The target is a PDZ domain of rat membrane-associated guanylate kinase, WW and PDZ domain-containing protein 1.

Target sequence: DIFLWRKETGFGFRILGGNEPGEPIYIGHIVPLGAADTDGRLRSGDELICVDGTPVIGKSHQLVVQLMQQAAKQGHVNLTVRR

Starting nanobody, numbered sequentially along the chain: QLQLVESGGGLVQAGGSLRLSCTASGFANTMGWFRQGPGKEREFVASISRSGGSTNYADSVKGRFTISRDNAKNTLYLQMNSLKSEDTAVYYCAAVTIRRPVSDFDYDVEVYWGKGTRVTVSS

The predicted pose of the binder on its target:
Amino acid sequence: DIFLWRKETGFGFRILGGNEPGEPIYIGHIVPLGAADTDGRLRSGDELICVDGTPVIGKSHQLVVQLMQQAAKQGHVNLTVRR
Amino acid sequence: QLQLVESGGGLVQAGGSLRLSCTASGFANTMGWFRQGPGKEREFVASISRSGGSTNYADSVKGRFTISRDNAKNTLYLQMNSLKSEDTAVYYCAAVTIRRPVSDFDYDVEVYWGKGTRVTVSS
Repeated sequence: DIFLWRKETGFGFRILGGNEPGEPIYIGHIVPLGAADTDGRLRSGDELICVDGTPVIGKSHQLVVQLMQQAAKQGHVNLTVRR
Repeated sequence: QLQLVESGGGLVQAGGSLRLSCTASGFANTMGWFRQGPGKEREFVASISRSGGSTNYADSVKGRFTISRDNAKNTLYLQMNSLKSEDTAVYYCAAVTIRRPVSDFDYDVEVYWGKGTRVTVSS
């Protein structure tokens, strides 16, 4: 698990994929000096499999965006990724 | 085009101190420092929010380095104490500006880098 506090640039990474059935959801660009970058564990290309306890394998991009918006509201997020 | 100019690097004995400065030509949100040692990849050192209320440090420098900024002067500082030979590196200033929020968690940003200032720690 990767725990991140929300910072000035949000969580500091872009979410990609999940736009077609079966397409994985993965981590895109990591913003320098952002939350993900300063933590150092998250890598561009990591597959996102869980957000705050909710599995996202096989789910849509839209669902993941909604989960991340909720995480932004609470000010932190717990992510599970696989390479 | 935000420009960043580092200064304050030099040669220092192990156990000594240095203070780095980085002057920005204008407004920046998060600012911070990275470093690149001989034969190594660039690594994160420290970051600070615009307000100064949120700071982060790499584990290797925690307790020895202090990041700060003076927004009136558009200047970022890194106070480096208890220096070790492994702190030898070129230190780069970095700054992020937010162009607009895309969502509550995803921001459209620009990132700027300085040319670096060299720090050599002798034993």

All structures and binding outcomes here come from computation, not from measurement.

## T30I/V111D

The starting nanobody is the first template. Its T30 hydrogen-bonds to target E8 and touches target L33, while its V111 rests on target P32. What happens with T30I/V111D?

Predicted binding is weaker. I30 touches target E8 and L33, and D111 stays on the proline, but the hydrogen bonds from position 30 disappear. Losing them may be the cost, though this variant cannot separate the two edits.

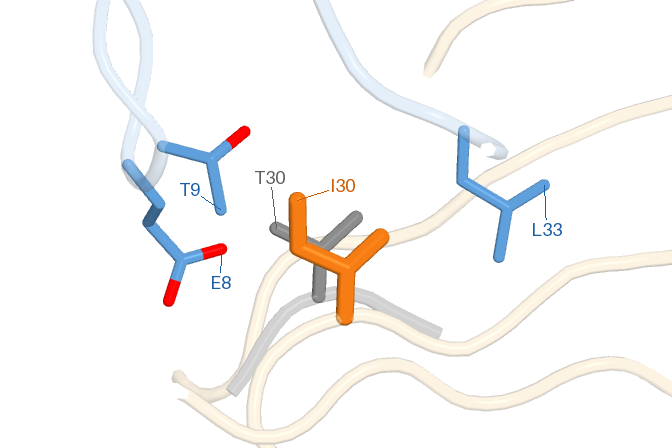
T30I beside target E8, T9 and L33, with the old side chain gray, the new one orange and target residues blue. These views use one predicted model apiece and draw its polar contacts as dashes; the text counts only contacts that most of the models share.

## N29G

Binder N29 only grazes target E8. Does removing its side chain with N29G matter?

It brings a predicted loss. G29 still grazes the glutamate, but binder S49 and I98 lose contact with target E8 and T9, respectively. The flexibility of glycine may loosen the surrounding loops.

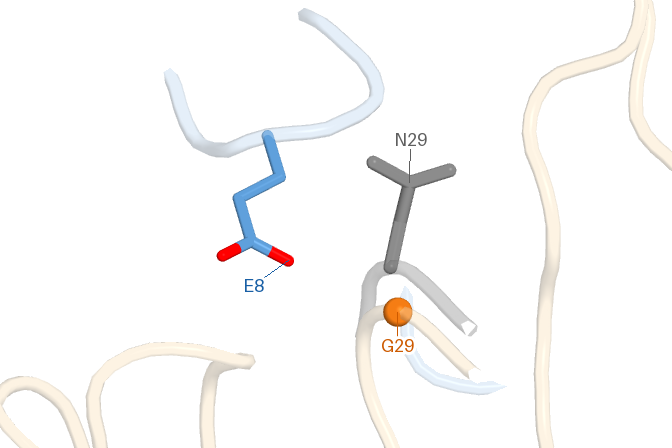
N29G beside target E8.

## V111D

What does V111D do alone, putting a charge where valine lies against target P32?

The edit is predicted to be tolerated, with no gain, so the template stays. Aspartate keeps the proline contact. This points to T30I as the likely source of the earlier loss.

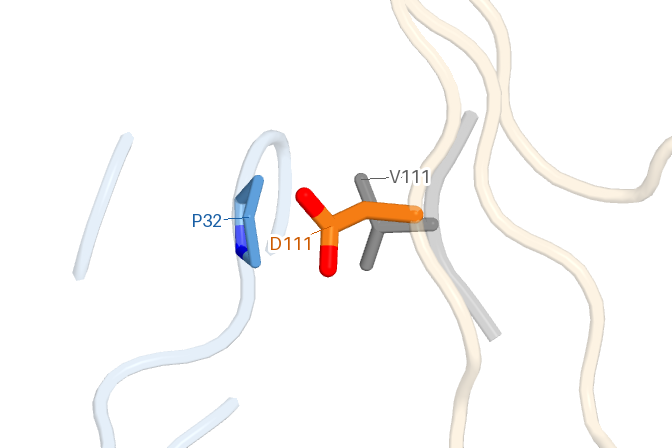
V111D beside target P32.

## D106Y/V111D

Binder D106 forms a salt bridge with target R14, and binder V111 touches target P32. How does D106Y/V111D fare?

Predicted binding is stronger, and both edits enter the template. Y106 lies against target F13, R14, H29 and V31, D111 keeps its contact, and binder F105 gains a backbone hydrogen bond with target F11. Since V111D alone changes little, the tyrosine probably drives the gain, its broad ring offering more than the salt bridge does.

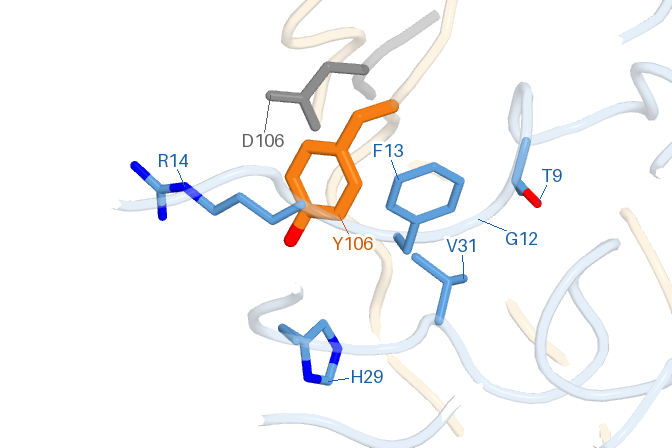
D106Y among target T9, G12, F13, R14, H29 and V31.

## M31W

Binder M31 scarcely reaches target L33. What comes of the larger side chain in M31W?

The predicted loss is large. W31 makes no more contact than methionine, and hydrogen bonds from binder T30 to target E8 and binder N56 to target K7 are lost. The added bulk may distort the loop.

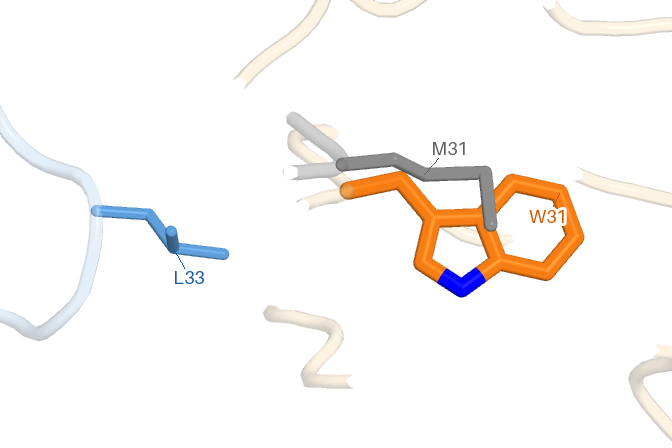
M31W beside target L33.

## F105W

Binder F105 sits among target F11, V65, M68 and Q69, with a backbone hydrogen bond to F11. How does this pocket respond to F105W?

The edit is predicted to be advantageous and joins the template. W105 trades target Q69 for I15 and adds a backbone hydrogen bond with target G12. The larger ring seems to fill the hydrophobic pocket better while seating the backbone against the target's loop.

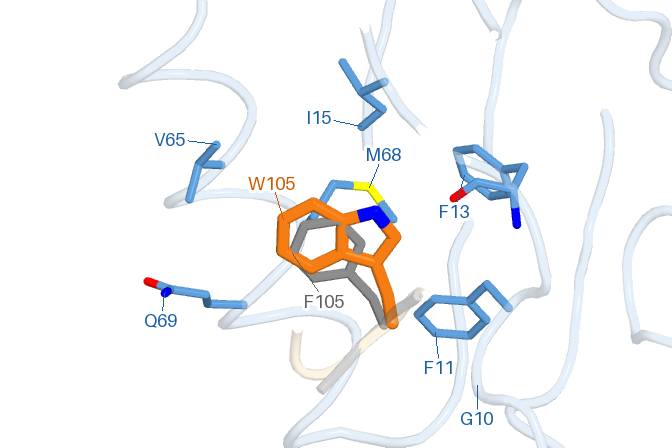
F105W among target G10, F11, F13, I15, V65, M68 and Q69.

## N56H/W105Y

Binder N56 brushes target K7 and T38, while binder W105 fills the pocket and bonds to the backbone of target F11 and G12. What does N56H/W105Y do?

Predicted binding is about the same, and the template stays. H56 touches target T38 and hydrogen-bonds to its backbone. Y105 loses target G12 and V65, but touches R14 and bonds to the backbone of I15. Each edit could be neutral, or their effects could cancel.

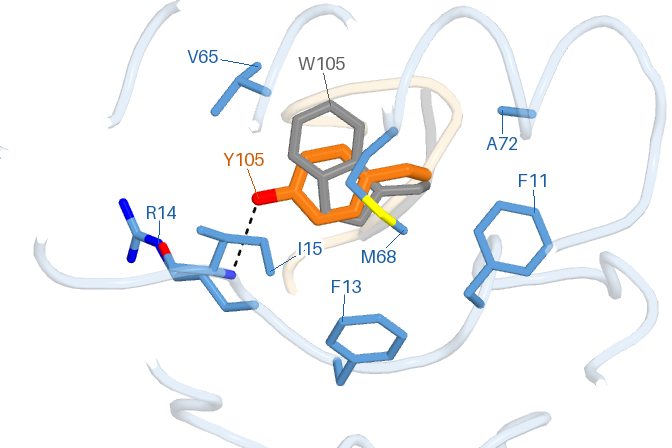
W105Y among target F11, F13, R14, I15, V65, M68 and A72.

## G32Y

Binder G32 lies just within reach of target L33. What follows when G32Y adds a ring there?

Predicted binding is much weaker. Y32 meets target L33 and hydrogen-bonds to its backbone, but binder T30 and A94 lose their hold on that leucine. The ring probably crowds a space that glycine leaves open.

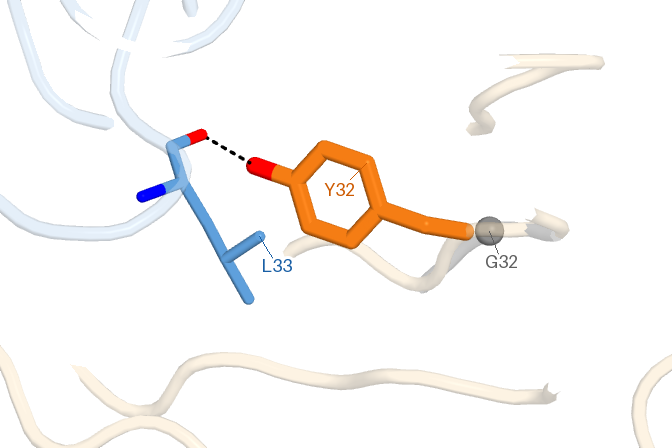
G32Y beside target L33, with the old binder laid onto the new pose.

## Y107N

Binder Y107 lies against target T9 and G10. How does the smaller, polar side chain of Y107N compare?

It is predicted to be severely damaging. N107 keeps target T9 and bonds to the backbone of target E8, but leaves G10, while binder I98 loses T9. One hydrogen bond apparently cannot replace a ring covering this loop.

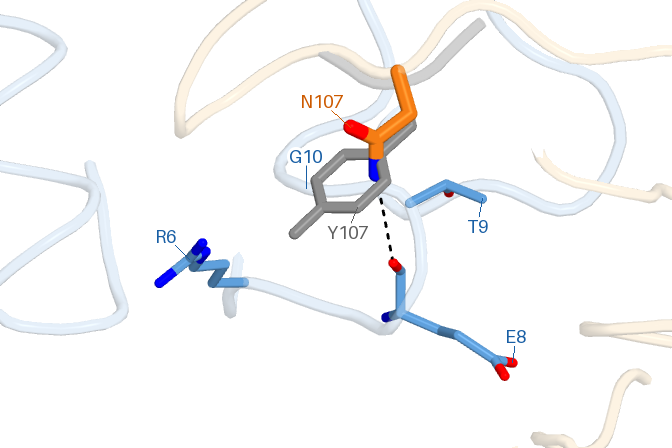
Y107N beside target R6, E8, T9 and G10.

## W105I

Binder W105 contacts target F11, I15, V65 and M68, all hydrophobic. What if W105I offers them a branched aliphatic side chain?

A large predicted loss follows. I105 touches only target V65, M68 and Q69 on the helix, and both backbone hydrogen bonds vanish. Isoleucine seems too small to span the pocket.

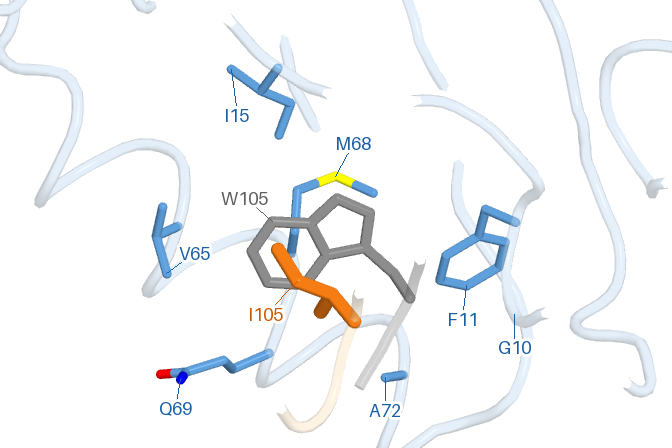
W105I among target G10, F11, I15, V65, M68, Q69 and A72.

## A95W/V109T

Binder A95 makes faint contact with target L33, and binder V109 rests on target V31. What is the effect of A95W/V109T?

Predicted binding is far weaker. W95 finds no stable partner on the target, while T109 keeps the valine contact. The contacts do not explain the loss, and either edit could be responsible.

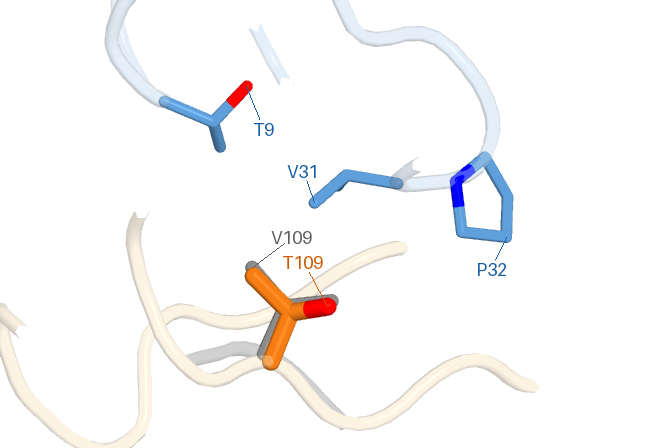
V109T beside target T9, V31 and P32.

## Y107W

Binder Y107 covers target T9 and G10. Does the larger aromatic ring of Y107W help or hurt?

The result is a predicted loss, milder than with asparagine. W107 keeps both contacts and adds a backbone hydrogen bond with target T9, so the contacts alone give no reason for the decline.

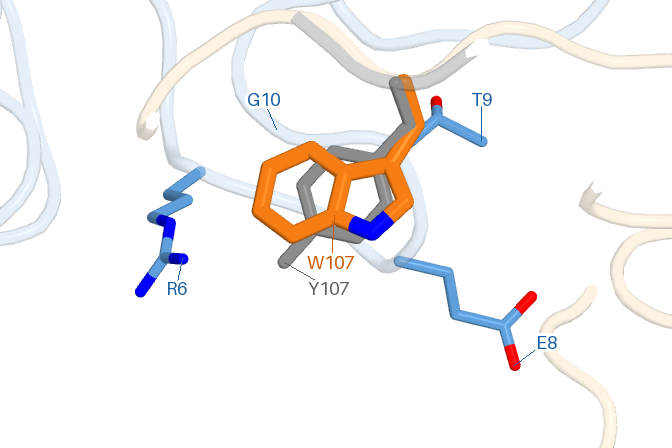
Y107W beside target R6, E8, T9 and G10.

## N29R/T30F

Binder N29 skims target E8, while binder T30 hydrogen-bonds to it and touches target L33. Where does N29R/T30F lead?

It leads to a large predicted loss. R29 has no lasting contact, and F30 touches target E8 without bonding to it. Binder R50 also loses its bond to E8, although binder E41 gains a salt bridge with target R43. As with T30I, the missing hydrogen bonds are a plausible cause, but neither edit is tested alone.

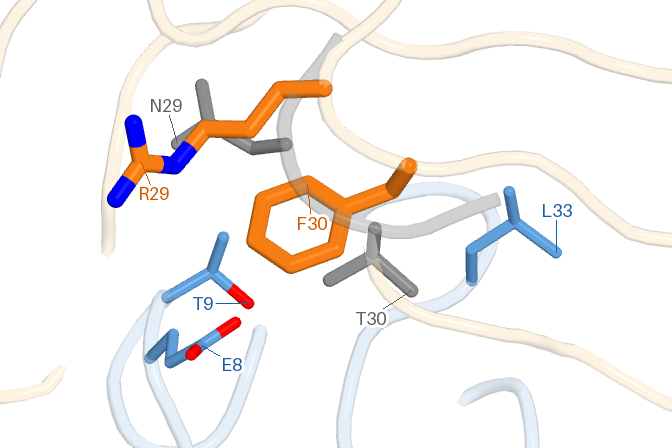
N29R/T30F beside target E8, T9 and L33.

## V109F

Binder V109 touches only target V31. What changes with the wider reach of V109F?

Predicted binding is much weaker, even though F109 contacts target H29, V31 and P32. The added contacts do not account for this; perhaps the ring fits only with strain.

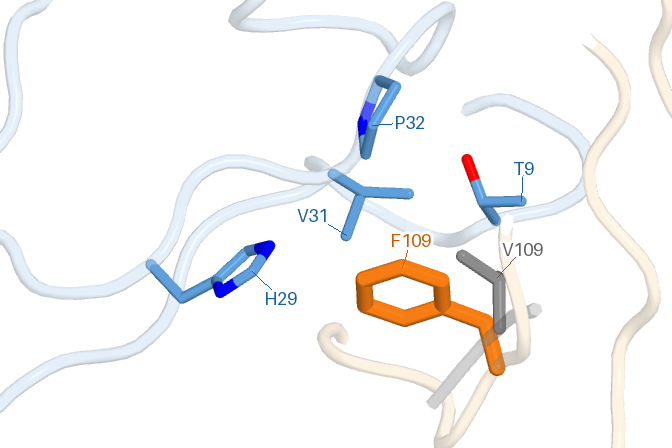
V109F beside target T9, H29, V31 and P32.

## P101K

Binder P101 has no consistent contact with the target. Does P101K make a difference?

It gives a predicted gain and is carried into the template. K101 comes near target R6, a like charge, which cannot explain the improvement. Removing proline may let the loop carrying binder W105, Y106 and Y107 settle more comfortably.

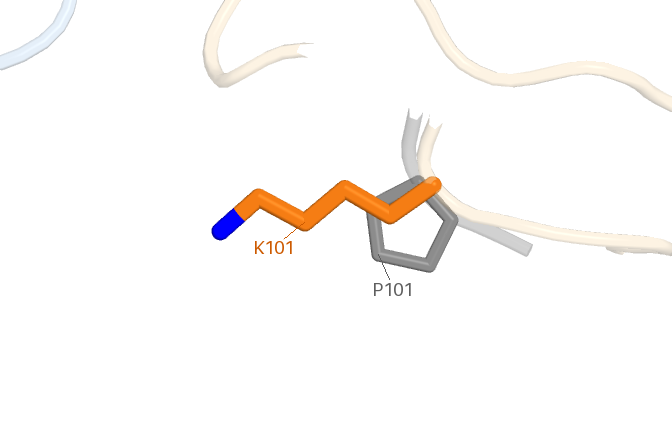
P101K, with no target residue close enough to be drawn.

## W105Y/Y107R

Binder W105 occupies the hydrophobic pocket, and binder Y107 rests on target T9 and G10. How does W105Y/Y107R turn out?

The pair is predicted to be damaging. Y105 again bonds to the backbone of target I15 while giving up G12 and V65. R107 hydrogen-bonds to the backbone of target E8 and T9 but leaves G10. The other variants at 107 make arginine the likelier cause, without isolating it.

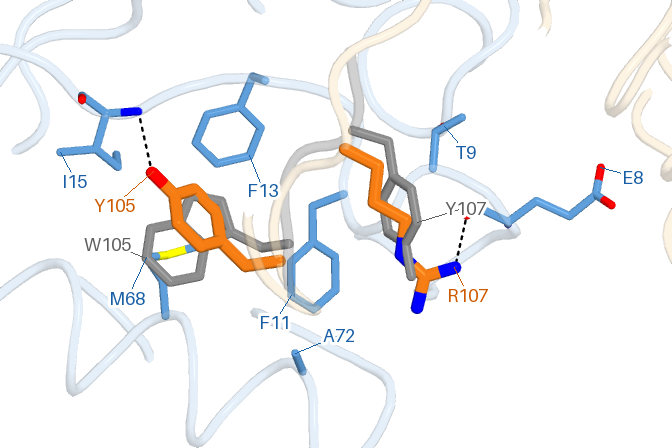
W105Y/Y107R among target E8, T9, F11, F13, I15, M68 and A72.

## R50N

Binder R50 makes a backbone hydrogen bond to target E8. What happens when R50N removes its positive charge?

Predicted binding is essentially unchanged, and the template keeps arginine. N50 makes the same bond, suggesting that the charge contributes little.

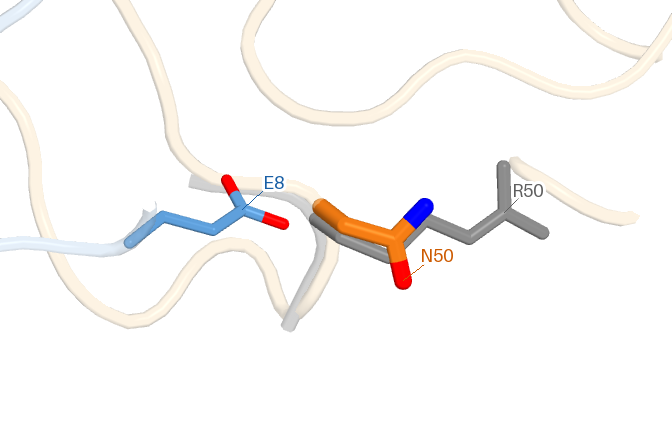
R50N beside target E8.

## W105L

Binder W105 reaches from target F11 and I15 across to V65 and M68. How does the differently branched side chain of W105L do there?

The predicted loss is large. Like isoleucine, L105 touches only target V65, M68 and Q69 and loses both backbone bonds. Binder Y106 also slips off target F13, H29 and V31, so an aromatic ring at 105 probably helps position its neighbor.

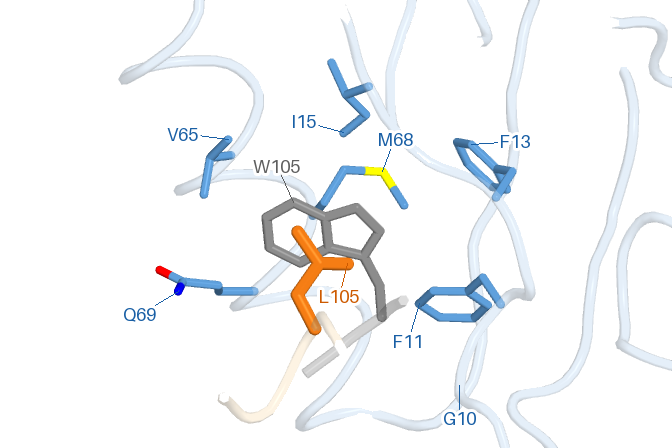
W105L among target G10, F11, F13, I15, V65, M68 and Q69.

## R50F

Binder R50 meets target E8 through its backbone. Does the hydrophobic ring of R50F alter things?

The edit is predicted to be tolerated, with no gain, and is not adopted. F50 preserves the bond, which again appears indifferent to the side chain.

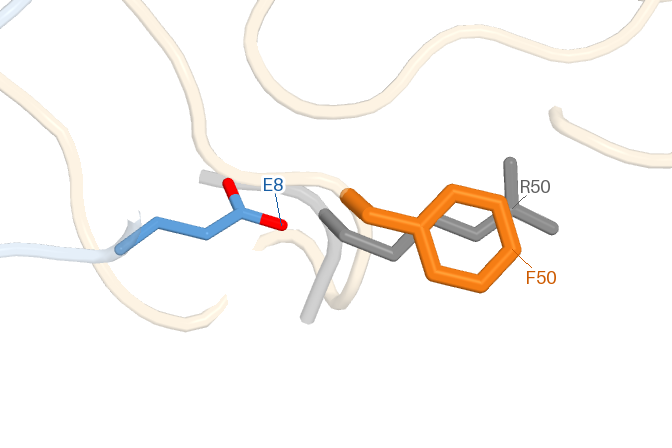
R50F beside target E8.

## What the predictions favor

The best design carries P101K/F105W/D106Y/V111D. Its predicted binding is far stronger than that of the starting nanobody, and its interface is modelled with confidence.

Final sequence: QLQLVESGGGLVQAGGSLRLSCTASGFANTMGWFRQGPGKEREFVASISRSGGSTNYADSVKGRFTISRDNAKNTLYLQMNSLKSEDTAVYYCAAVTIRRKVSDWYYDVEDYWGKGTRVTVSS

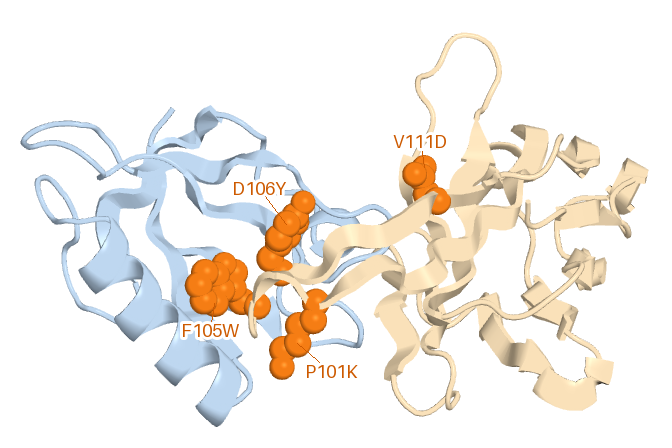
The final complex, with the target pale blue, the binder pale orange and side chains that differ from the start as orange spheres.

The predictions favor three consecutive aromatic residues on the binder. Tryptophan at 105 fills the pocket of target F11, I15, V65 and M68 while its backbone bonds to F11 and G12. Tyrosine is tolerated there alongside N56H, but leucine and isoleucine are not. Tyrosine at 106 spreads over target F13, R14, H29 and V31, and tyrosine at 107 suits target T9 and G10 better than any replacement tried.

Around this core, they favor keeping binder T30 hydrogen-bonded to target E8, asparagine at 29, valine at 109 against target V31, and lysine over proline at 101. Binder position 50 accepts varied side chains, and 111 takes valine or aspartate. Bulky rings at binder 31, 32 and 109 are best avoided: even where they add contacts, predicted binding is much weaker.